# Designing a minibinder against A-type ATP synthase subunit F

The target is A-type ATP synthase subunit F: MEIAVLGNEHFVLGFETAGVRNTFVAEKENINKVFEKVMERKDIGILIMDNKDFELLNERLKEKAMTQVQPTVVVLSYDVSAEENLRLMIKRSLGIDVWERRDVNE

The starting binder is: SKEEKVKIILKKILFVVKMLRKSKDKEEKRIIVMILRPFLAQLIEVSDKGDPDLKELIRLMVDLFDNVDKGDNDELFDKIEKLIEKMINN

Co-folded model of the target and the binder:
């Protein structure tokens, strides 16, 4: 199973630099068709998309992305605080700061 | 339904955890961990926060994220996969 990325040229280039080899360049005009073809690939386990490109998908394909397990669609935000948001959600929901305990040897 | 959403997210997490387990490339592992964090957040958002299986899964997943680049994690992966499979089938 491999990681794939779908998006504009700049988005895809960032992941190519990090070593992702299955890159799919798409624009507003063809993104629904490209997405549908990638979702049919059996050799792709993870499909990475920008949130802006995900929002361009029609409703049927958005629903497919939410429910299909292979490939698993991952919609990224450009917000670098995603890890902090997870830490805060864990702390609020479970009353534990698991990261702080690990880092400070509590 | 919430139960169906929880099970779909759990199935996605299980699938991606299995991909992480098989990965031999350090940069690929870091990308997969980056991907797992938002899935775990989604799971927490839609799940019963009082579920002891959810609490245990979160603890195991954080341990995995901290240790993914360090030695043999087979026992940790076994615990995580078994717990997720239990949660899916309940």
């Amino acid at each position: 199973m491999e990681i794939a990325v779908l998006g504009n040229e700049h988005f895809v280039l960032g992941f190519e630099t990090a070593g992702v080899r299955n890159t799919f360049v798409a624009e507003k005009e063809n993104i629904n068709k490209v997405f549908e073809k990638v979702m049919e690939r059996k050799d792709i386990g993870i499909l990475i998309m920008d949130n802006k490109d995900f929002e361009l998908l029609n409703e049927r394909l958005k629903e497919k992305a939410m429910t299909q397990v292979q490939p698993t669609v991952v919609v990224l935000s450009y917000d670098v605080s995603a890890e902090e948001n997870l830490r805060l959600m864990i702390k609020r929901s479970l009353g534990i700061d698991v990261w702080e305990r690990r880092d400070v040897n509590e | 339904s919430k139960e169906e959403k929880v099970k779909i997210i759990l199935k996605k997490i299980l699938f991606v955890v299995k991909m992480l387990r098989k990965s031999k490339d350090k940069e690929e592992k870091r990308i997969i961990v980056m991907i797992l964090r938002p899935f775990l957040a989604q799971l927490i958002e839609v799940s019963d926060k009082g579920d002891p299986d959810l609490k245990e899964l979160i603890r195991l997943m954080v341990d995995l994220f901290d240790n993914v680049d360090k030695g043999d994690n087979d026992e940790l992966f076994d615990k995580i996969e078994k717990l997720i499979e239990k949660m899916i089938n309940n």

Every structure and change in binding described here is a computational prediction, not an observation.

## Round 1

If the binder takes Lys12 to Leu, Phe15 to Ile, Val16 to Leu and Phe39 to Leu, does predicted binding suffer? Yes, severely, and no reliable pose remains.

In the starting design, Lys12 in helix 1 hydrogen-bonds to the backbone of the target's Ala65 and Met66, which a leucine side chain cannot do. Phe15 rests on the target's Met1, Gly45, Val69 and Gln70, Val16 on its Ile46 and Thr72, and Phe39, in helix 2, on its Thr72 and Val74. With all four replaced, none can be singled out. The starting design stays.

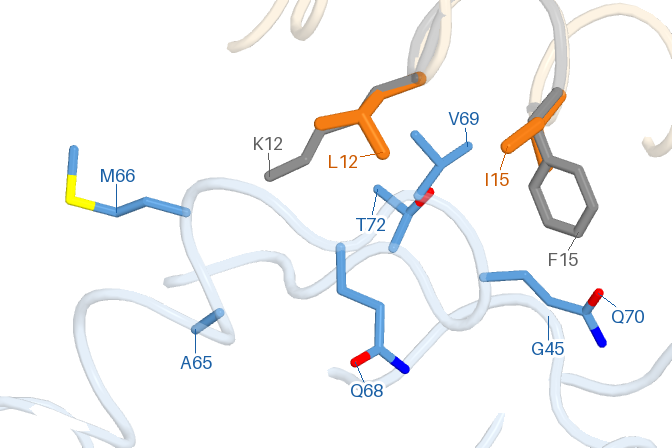
Lys12 to Leu and Phe15 to Ile, overlaid on the earlier pose near the target's Ala65, Met66 and Val69, with old side chains gray, new ones orange and target residues blue. These views use one predicted model apiece and draw its polar contacts as dashes; the text counts only contacts that most of the models share.

## Round 2

Frankly, are Val16 to Pro and Ala41 to Trp bad news for binding? Yes, predicted binding falls sharply, with no dependable pose.

Proline lacks the backbone NH that a helix needs, so it may distort helix 1. Ala41 in helix 2 only grazes the target's Leu86 and Met89, and tryptophan may be too large there. Neither replacement is kept.

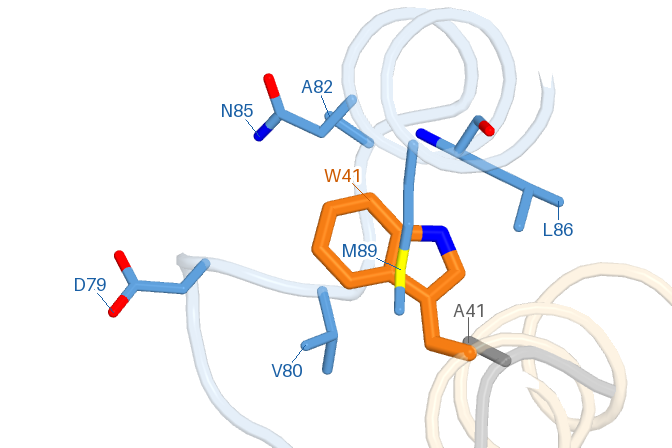
Ala41 to Trp beside the target's Asn85, Leu86 and Met89.

## Round 3

Does predicted binding survive Phe15 to Gly and Met19 to Leu intact? No, it weakens greatly, and the binder cannot be placed with confidence.

These helix 1 neighbors share the target's Met1 and Gly45, and Met19 also reaches its Ile46. Glycine removes a whole ring and tends to loosen helices, while branched leucine may not fit where flexible methionine does. Both are dropped.

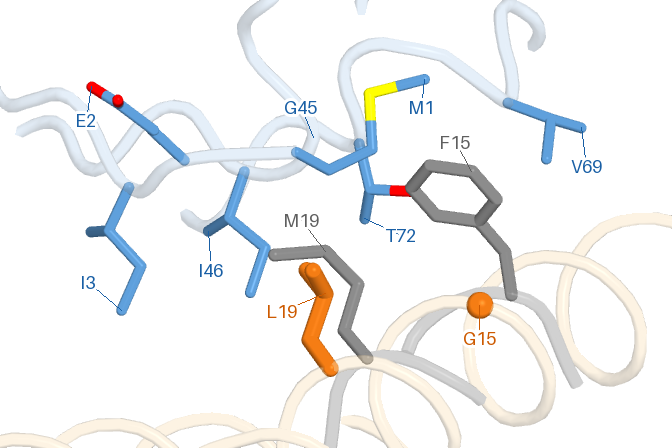
Met19 to Leu and Phe15 to Gly near the target's Met1, Gly45, Ile46 and Val69.

## Round 4

A quick check on Ile32 to Thr and Lys49 to Arg: gain, loss or wash? A predicted loss, so the starting design stays.

Ile32 in helix 2 sits against the target's Ile3, whereas the smaller, polar threonine only brushes that residue and Ile46. In the binder's loop, Arg49 leans on the target's Ser93 just as lysine does. The thinner hydrophobic contact is the likelier cause.

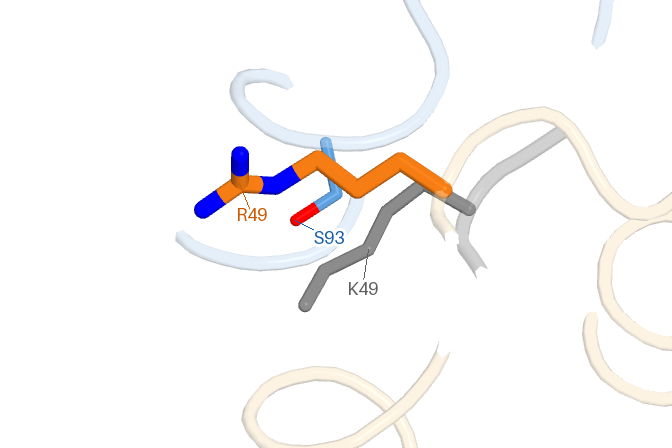
Lys49 to Arg next to the target's Ser93.

## Round 5

What binding outcome is expected from Phe39 to Asp and Lys49 to Tyr? It is likely impaired relative to the best design so far, so neither is kept.

Aspartate gives up the ring's contact with the target's Val74, scarcely reaches its Thr72, and brings a charge to a largely nonpolar strand surface. Tyr49 adds a hydrogen bond to the backbone of the target's Arg92, but that apparently cannot compensate.

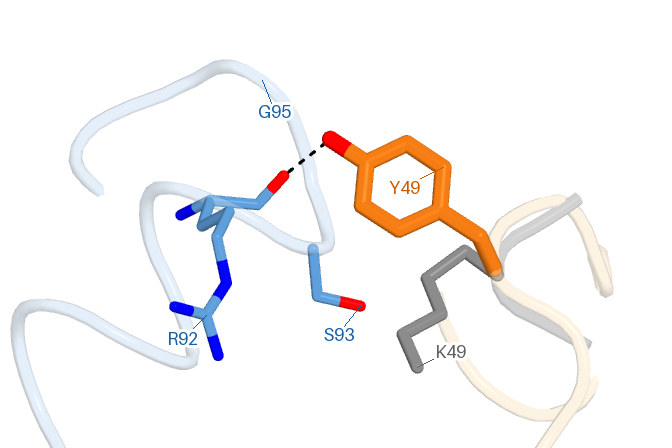
Lys49 to Tyr near the target's Arg92, Ser93 and Gly95.

## Round 6

How does a variant with Met19 to Leu and Glu45 to Ile compare with the best design so far? Its predicted affinity falls far short, with no trustworthy pose, and it is set aside.

Glu45 in helix 2 hardly meets the target's Met89, so it has little contact to lose. Leu19 has now appeared in two collapses, which suggests that methionine's shape matters, though the replacement is never tested alone.

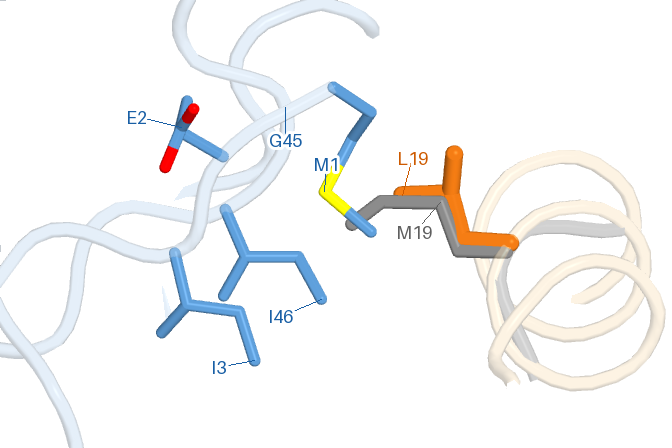
Met19 to Leu among the target's Met1, Ile3, Gly45 and Ile46.

## Round 7

If the binder takes Glu28 to Asp and Pro38 to Ile, does predicted binding suffer? No, it improves greatly, and this becomes the best design so far.

Both lie in helix 2. Asp28 settles against the target's Ile3, which glutamate only skims. Pro38 has no lasting target contact, and isoleucine lightly touches the target's Val74 and Leu76. Meanwhile, the binder's Val16 loosens from the target's Thr72. Such modest changes hardly explain the gain; removing a mid-helix proline may steady the binding surface.

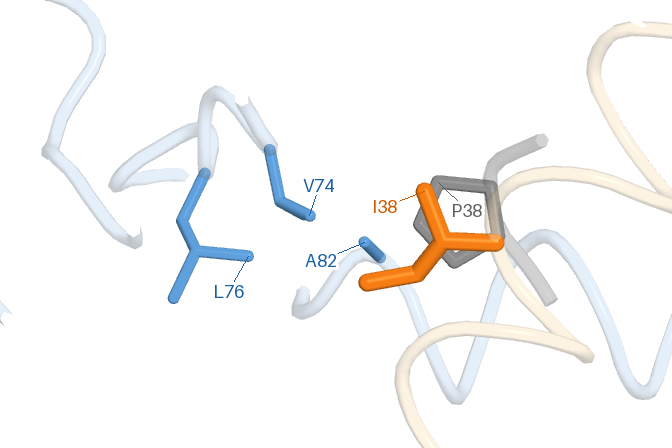
Pro38 to Ile facing the target's Val74, Leu76 and Ala82.

## Round 8

Are Ile35 to Ala and Arg59 to Tyr bad news for binding? No, predicted binding rises, and both are carried forward.

Arg59 in helix 3 lies near the target's Arg101, and tyrosine probably relieves that repulsion, although it makes no steady contact itself. Ala35 gives up most of isoleucine's packing on the target's Ile46, Ile48 and Val74. The interface also shifts: the binder's Ile32 and Met34 gain the target's Ile46 and Leu76 respectively, while helix 1 loses some contacts. Either replacement could drive the gain.

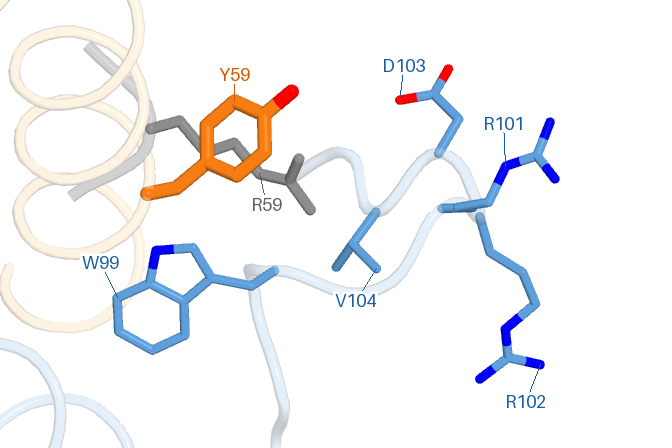
Arg59 to Tyr near the target's Trp99, Arg101 and Arg102.

## Round 9

Does predicted binding survive Lys12 to Phe and Met34 to Trp intact? No, it drops steeply, leaving no credible pose.

Phenylalanine cannot supply lysine's hydrogen bonds to the target's backbone. In helix 2, tryptophan may also crowd the target's Leu76, where Met34 rests. The round 8 design stays.

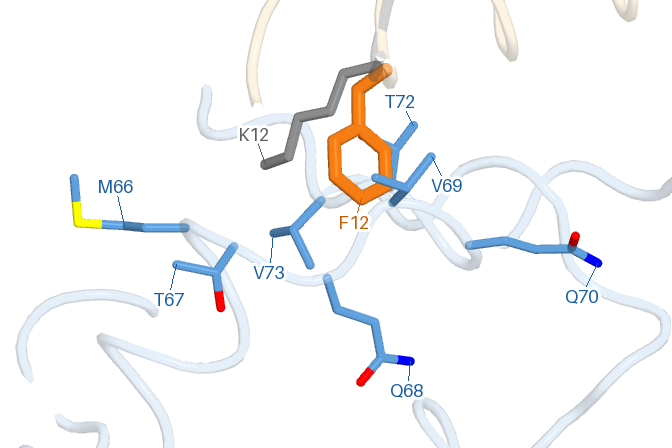
Lys12 to Phe, overlaid on the earlier pose near the target's Met66, Val69 and Thr72.

## Round 10

Are Ile38 to Leu and Tyr59 to Phe a gain, a loss or a wash? A predicted wash, and neither is kept.

Leu38 exchanges light touches on the target's Val74 and Leu76 for packing on its Ala82, and Phe59 lies against its Val98 and Arg101. Nearby contacts come and go. The tyrosine hydroxyl seems dispensable, as does the exact branching at position 38.

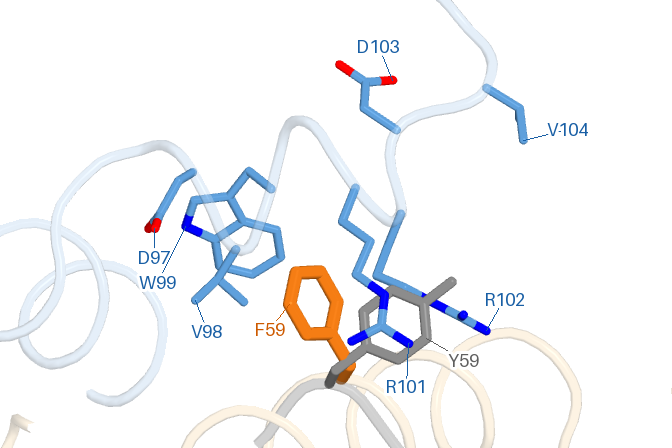
Tyr59 to Phe beside the target's Val98, Trp99 and Arg101.

## Round 11

What is expected of Phe15 to Ile and Glu27 to Lys? Binding is likely comparable to that of the best design so far, which stays.

Ile15 holds the target's Val69 and Gln70 but loses its Gly45. Other helix 1 residues regain contacts as a few farther along the binder fade. Position 27, in helix 2, only skims the area of the target's Ala18 with either charge. Ile15 can therefore be tolerated, and is unlikely to explain round 1 alone.

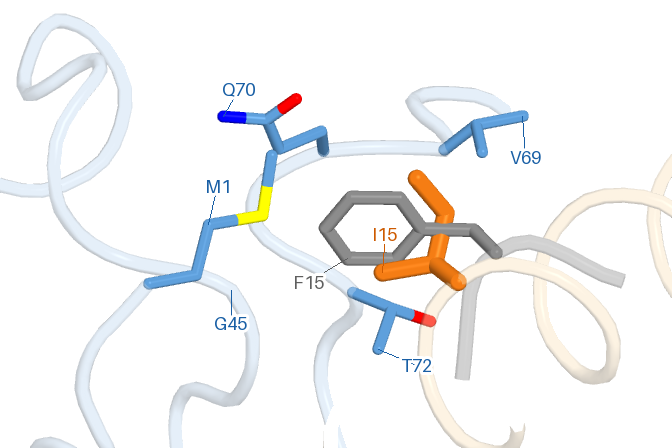
Phe15 to Ile near the target's Gly45, Val69 and Gln70.

## Round 12

How does a variant with Ile8 to Ala and Ile44 to Glu compare in predicted affinity? It closely matches the best design so far and does not displace it.

Ala8 in helix 1 lets go of the target's Thr67. In helix 2, Glu44 trades isoleucine's contact with the target's Ile90 for packing on its Met89 and a hydrogen bond to its Ser93. Either both positions are forgiving or their effects cancel.

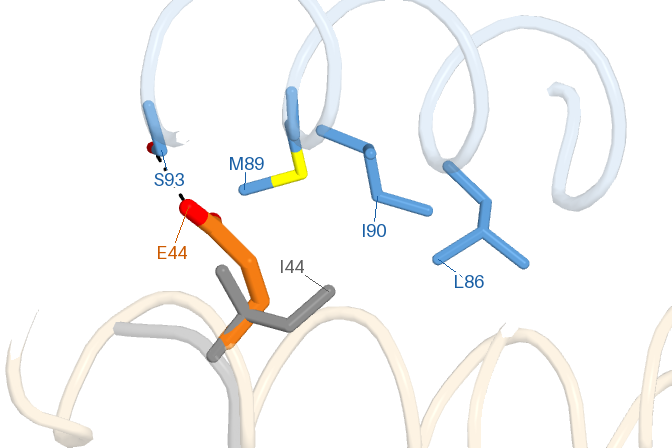
Ile44 to Glu near the target's Met89, Ile90 and Ser93.

## Round 13

If the binder takes Lys12 to Ala and Val62 to Leu, does predicted binding suffer? Yes, heavily. No convincing pose emerges, and both are dropped.

Small and large nonpolar residues at position 12 have now accompanied collapse, pointing to the lost amine more than to size. Val62 in helix 3 nestles against the target's Val98 and Trp99, where the longer leucine may also fit poorly.

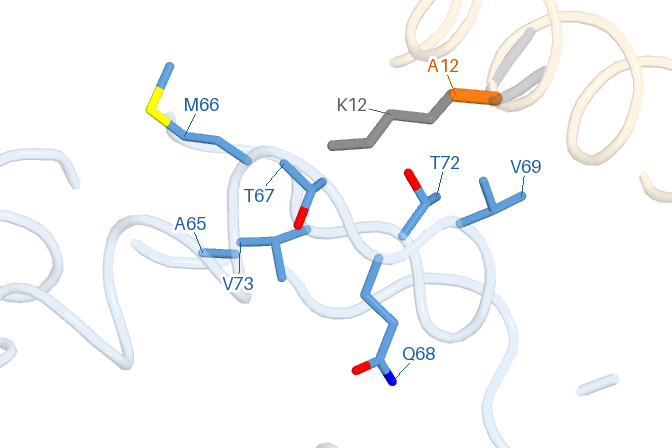
Lys12 to Ala, overlaid on the earlier pose near the target's Ala65, Met66 and Val69.

## Round 14

Are Val16 to Trp, Leu40 to Val, Tyr59 to Lys and Val62 to Phe bad news for binding? Yes, predicted binding is far weaker, with no settled pose, so none is kept.

Bulky rings replace two small valines, one facing the target's Ile46 and Thr72, the other its Val98 and Trp99. Shortening Leu40 in helix 2 may cost its contact with the target's Leu86, and Lys59 restores a positive charge near the target's Arg101. Any of these could contribute.

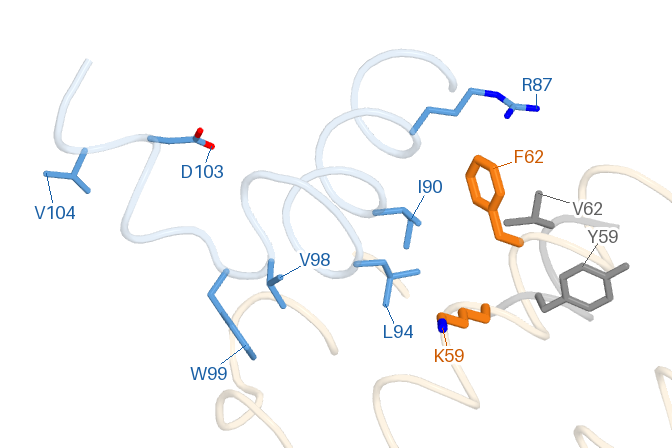
Val62 to Phe and Tyr59 to Lys near the target's Leu94, Val98 and Trp99.

## Round 15

Does predicted binding survive Ile8 to Tyr, Met19 to Tyr, Glu27 to Met and Ala41 to Gly intact? No, it weakens, and the variant is set aside.

Tyr19 keeps methionine's partners, adds the target's Ile3 and hydrogen-bonds to the backbone of its Met1. Tyr8 still meets the target's Thr67, and Met27 stays peripheral. Gly41 loosens the contact with the target's Met89 and may destabilize helix 2, but the contacts alone do not explain the loss.

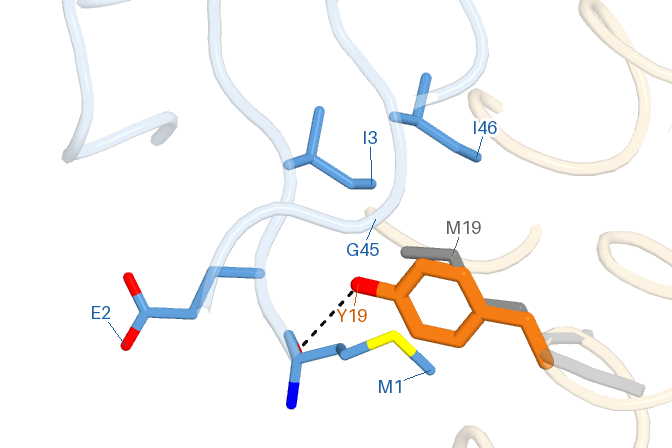
Met19 to Tyr beside the target's Met1, Ile3 and Ile46.

## Round 16

Are Glu45 to Thr and Lys49 to Met a gain, a loss or a wash? The prediction is a wash, so the round 8 design stays.

Like glutamate, Thr45 only brushes the target's Met89. Met49 retains the target's Ser93 but loses its Leu94. Neither of the binder's original charges seems essential here.

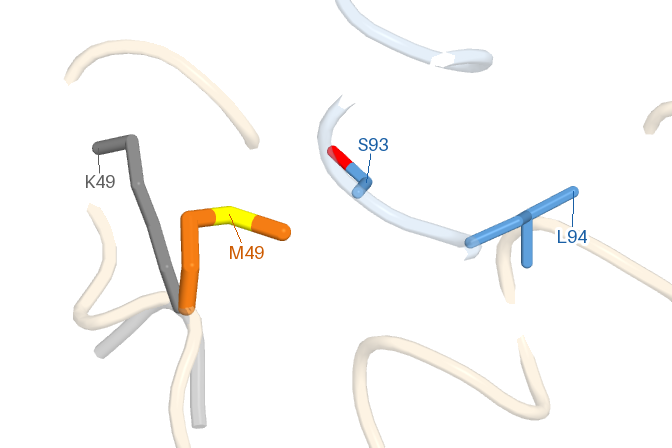
Lys49 to Met near the target's Ser93 and Leu94.

## Round 17

What is expected of Glu27 to Lys, Arg37 to Gln, Ala41 to Ser and Ile58 to Val? Binding is likely improved, and all four join the best design so far.

In helix 2, Gln37 gives up arginine's salt bridge with the target's Glu83 but hydrogen-bonds to that residue's backbone, keeps its neighbor Leu86 and adds Ala82. Ser41 lightly touches the target's Asn85, Leu86 and Met89, while Lys27 remains marginal. Val58 in helix 3 preserves packing on the target's Ile90 and Leu94. A closer fit along this helical part of the target is plausible, but no replacement is isolated.

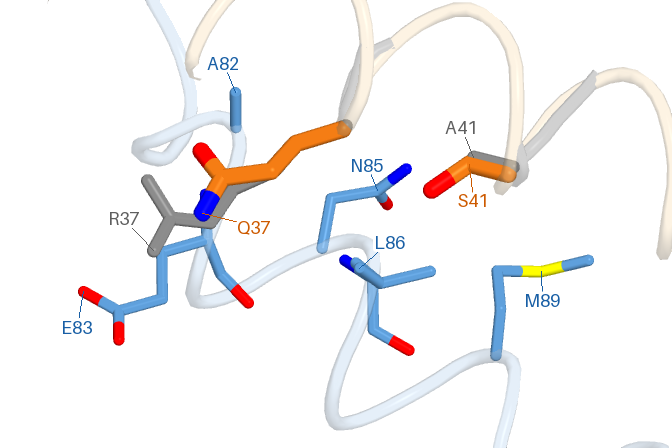
Arg37 to Gln and Ala41 to Ser along the target's Ala82, Glu83, Leu86 and Met89.

## Round 18

How does a variant with Lys12 to Phe, Ile31 to Leu, Glu45 to Asp and Lys49 to Tyr compare with the best design so far? Its predicted affinity falls far short, and its pose is unresolved, so none is kept.

The binder's Ile31, Glu45 and Lys49 rest on the target's Ile3, Met89 and Leu94 respectively, and those contacts may be disturbed. The main suspect is again the loss of Lys12's hydrogen bonds.

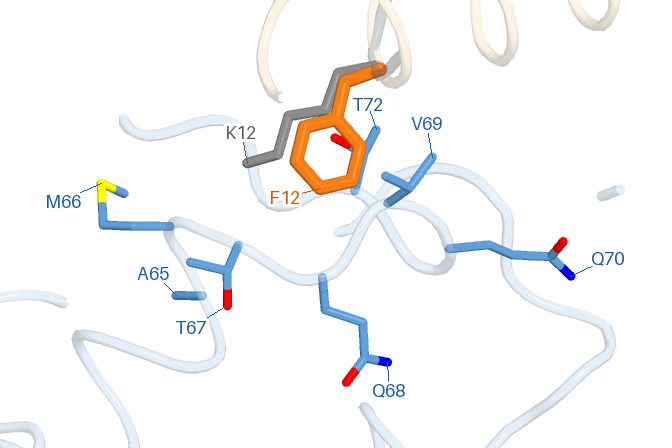
Lys12 to Phe, overlaid on the earlier pose near the target's Ala65, Met66 and Val69.

## What this target wants from a binder

The overall best design comes from round 17 and includes the replacements from rounds 7 and 8. It has a confidently modelled interface and is predicted to bind far better than the start.

Its sequence is: SKEEKVKIILKKILFVVKMLRKSKDKKDKRIIVMALQIFLSQLIEVSDKGDPDLKELVYLMVDLFDNVDKGDNDELFDKIEKLIEKMINN

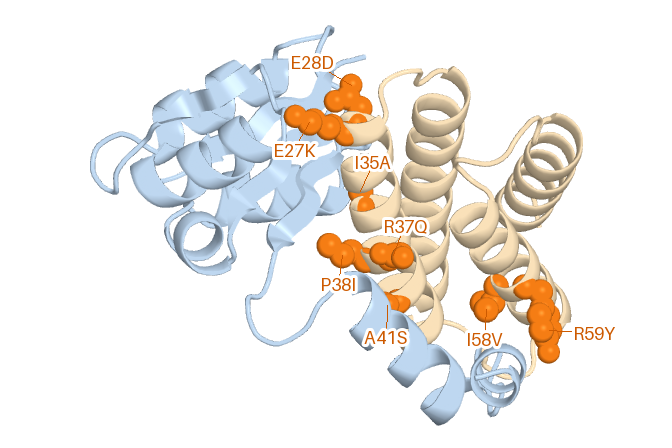
The final complex, with the target pale blue, the binder pale orange and side chains that differ from the start as orange spheres.

In the binder's helix 1, the predictions favor Lys12 for bonding to the target's backbone at Ala65 and Met66. Every variant lacking it loses its pose, though each carries other replacements too. They also favor a hydrophobic residue at 15, valine at 16, and methionine at 19 against the target's Met1, Gly45 and Ile46.

In helix 2, they favor nonpolar Ile31, Ile32, Met34 and Phe39 over the target's strand residues Ile3, Ile46, Thr72, Val74 and Leu76, with isoleucine or leucine at 38 and room for alanine at 35. Gln37, Leu40 and a small Ser41 line the target's helical stretch from Ala82 to Met89. In the final model, the binder's Asp28 forms a salt bridge with the target's Arg21.

In helix 3, they favor compact valines at 58 and 62 against the target's Ile90, Leu94, Val98 and Trp99, and an uncharged ring at 59. The binder's Asp66 pairs with the target's Arg102 in the final model.

The predictions disfavor proline or glycine within the binding helices, polar residues at 32 and 39, bulky ones at 16, 34, 41 and 62, and a positive charge at 59. Because the replacements always come in groups, these preferences remain inferences.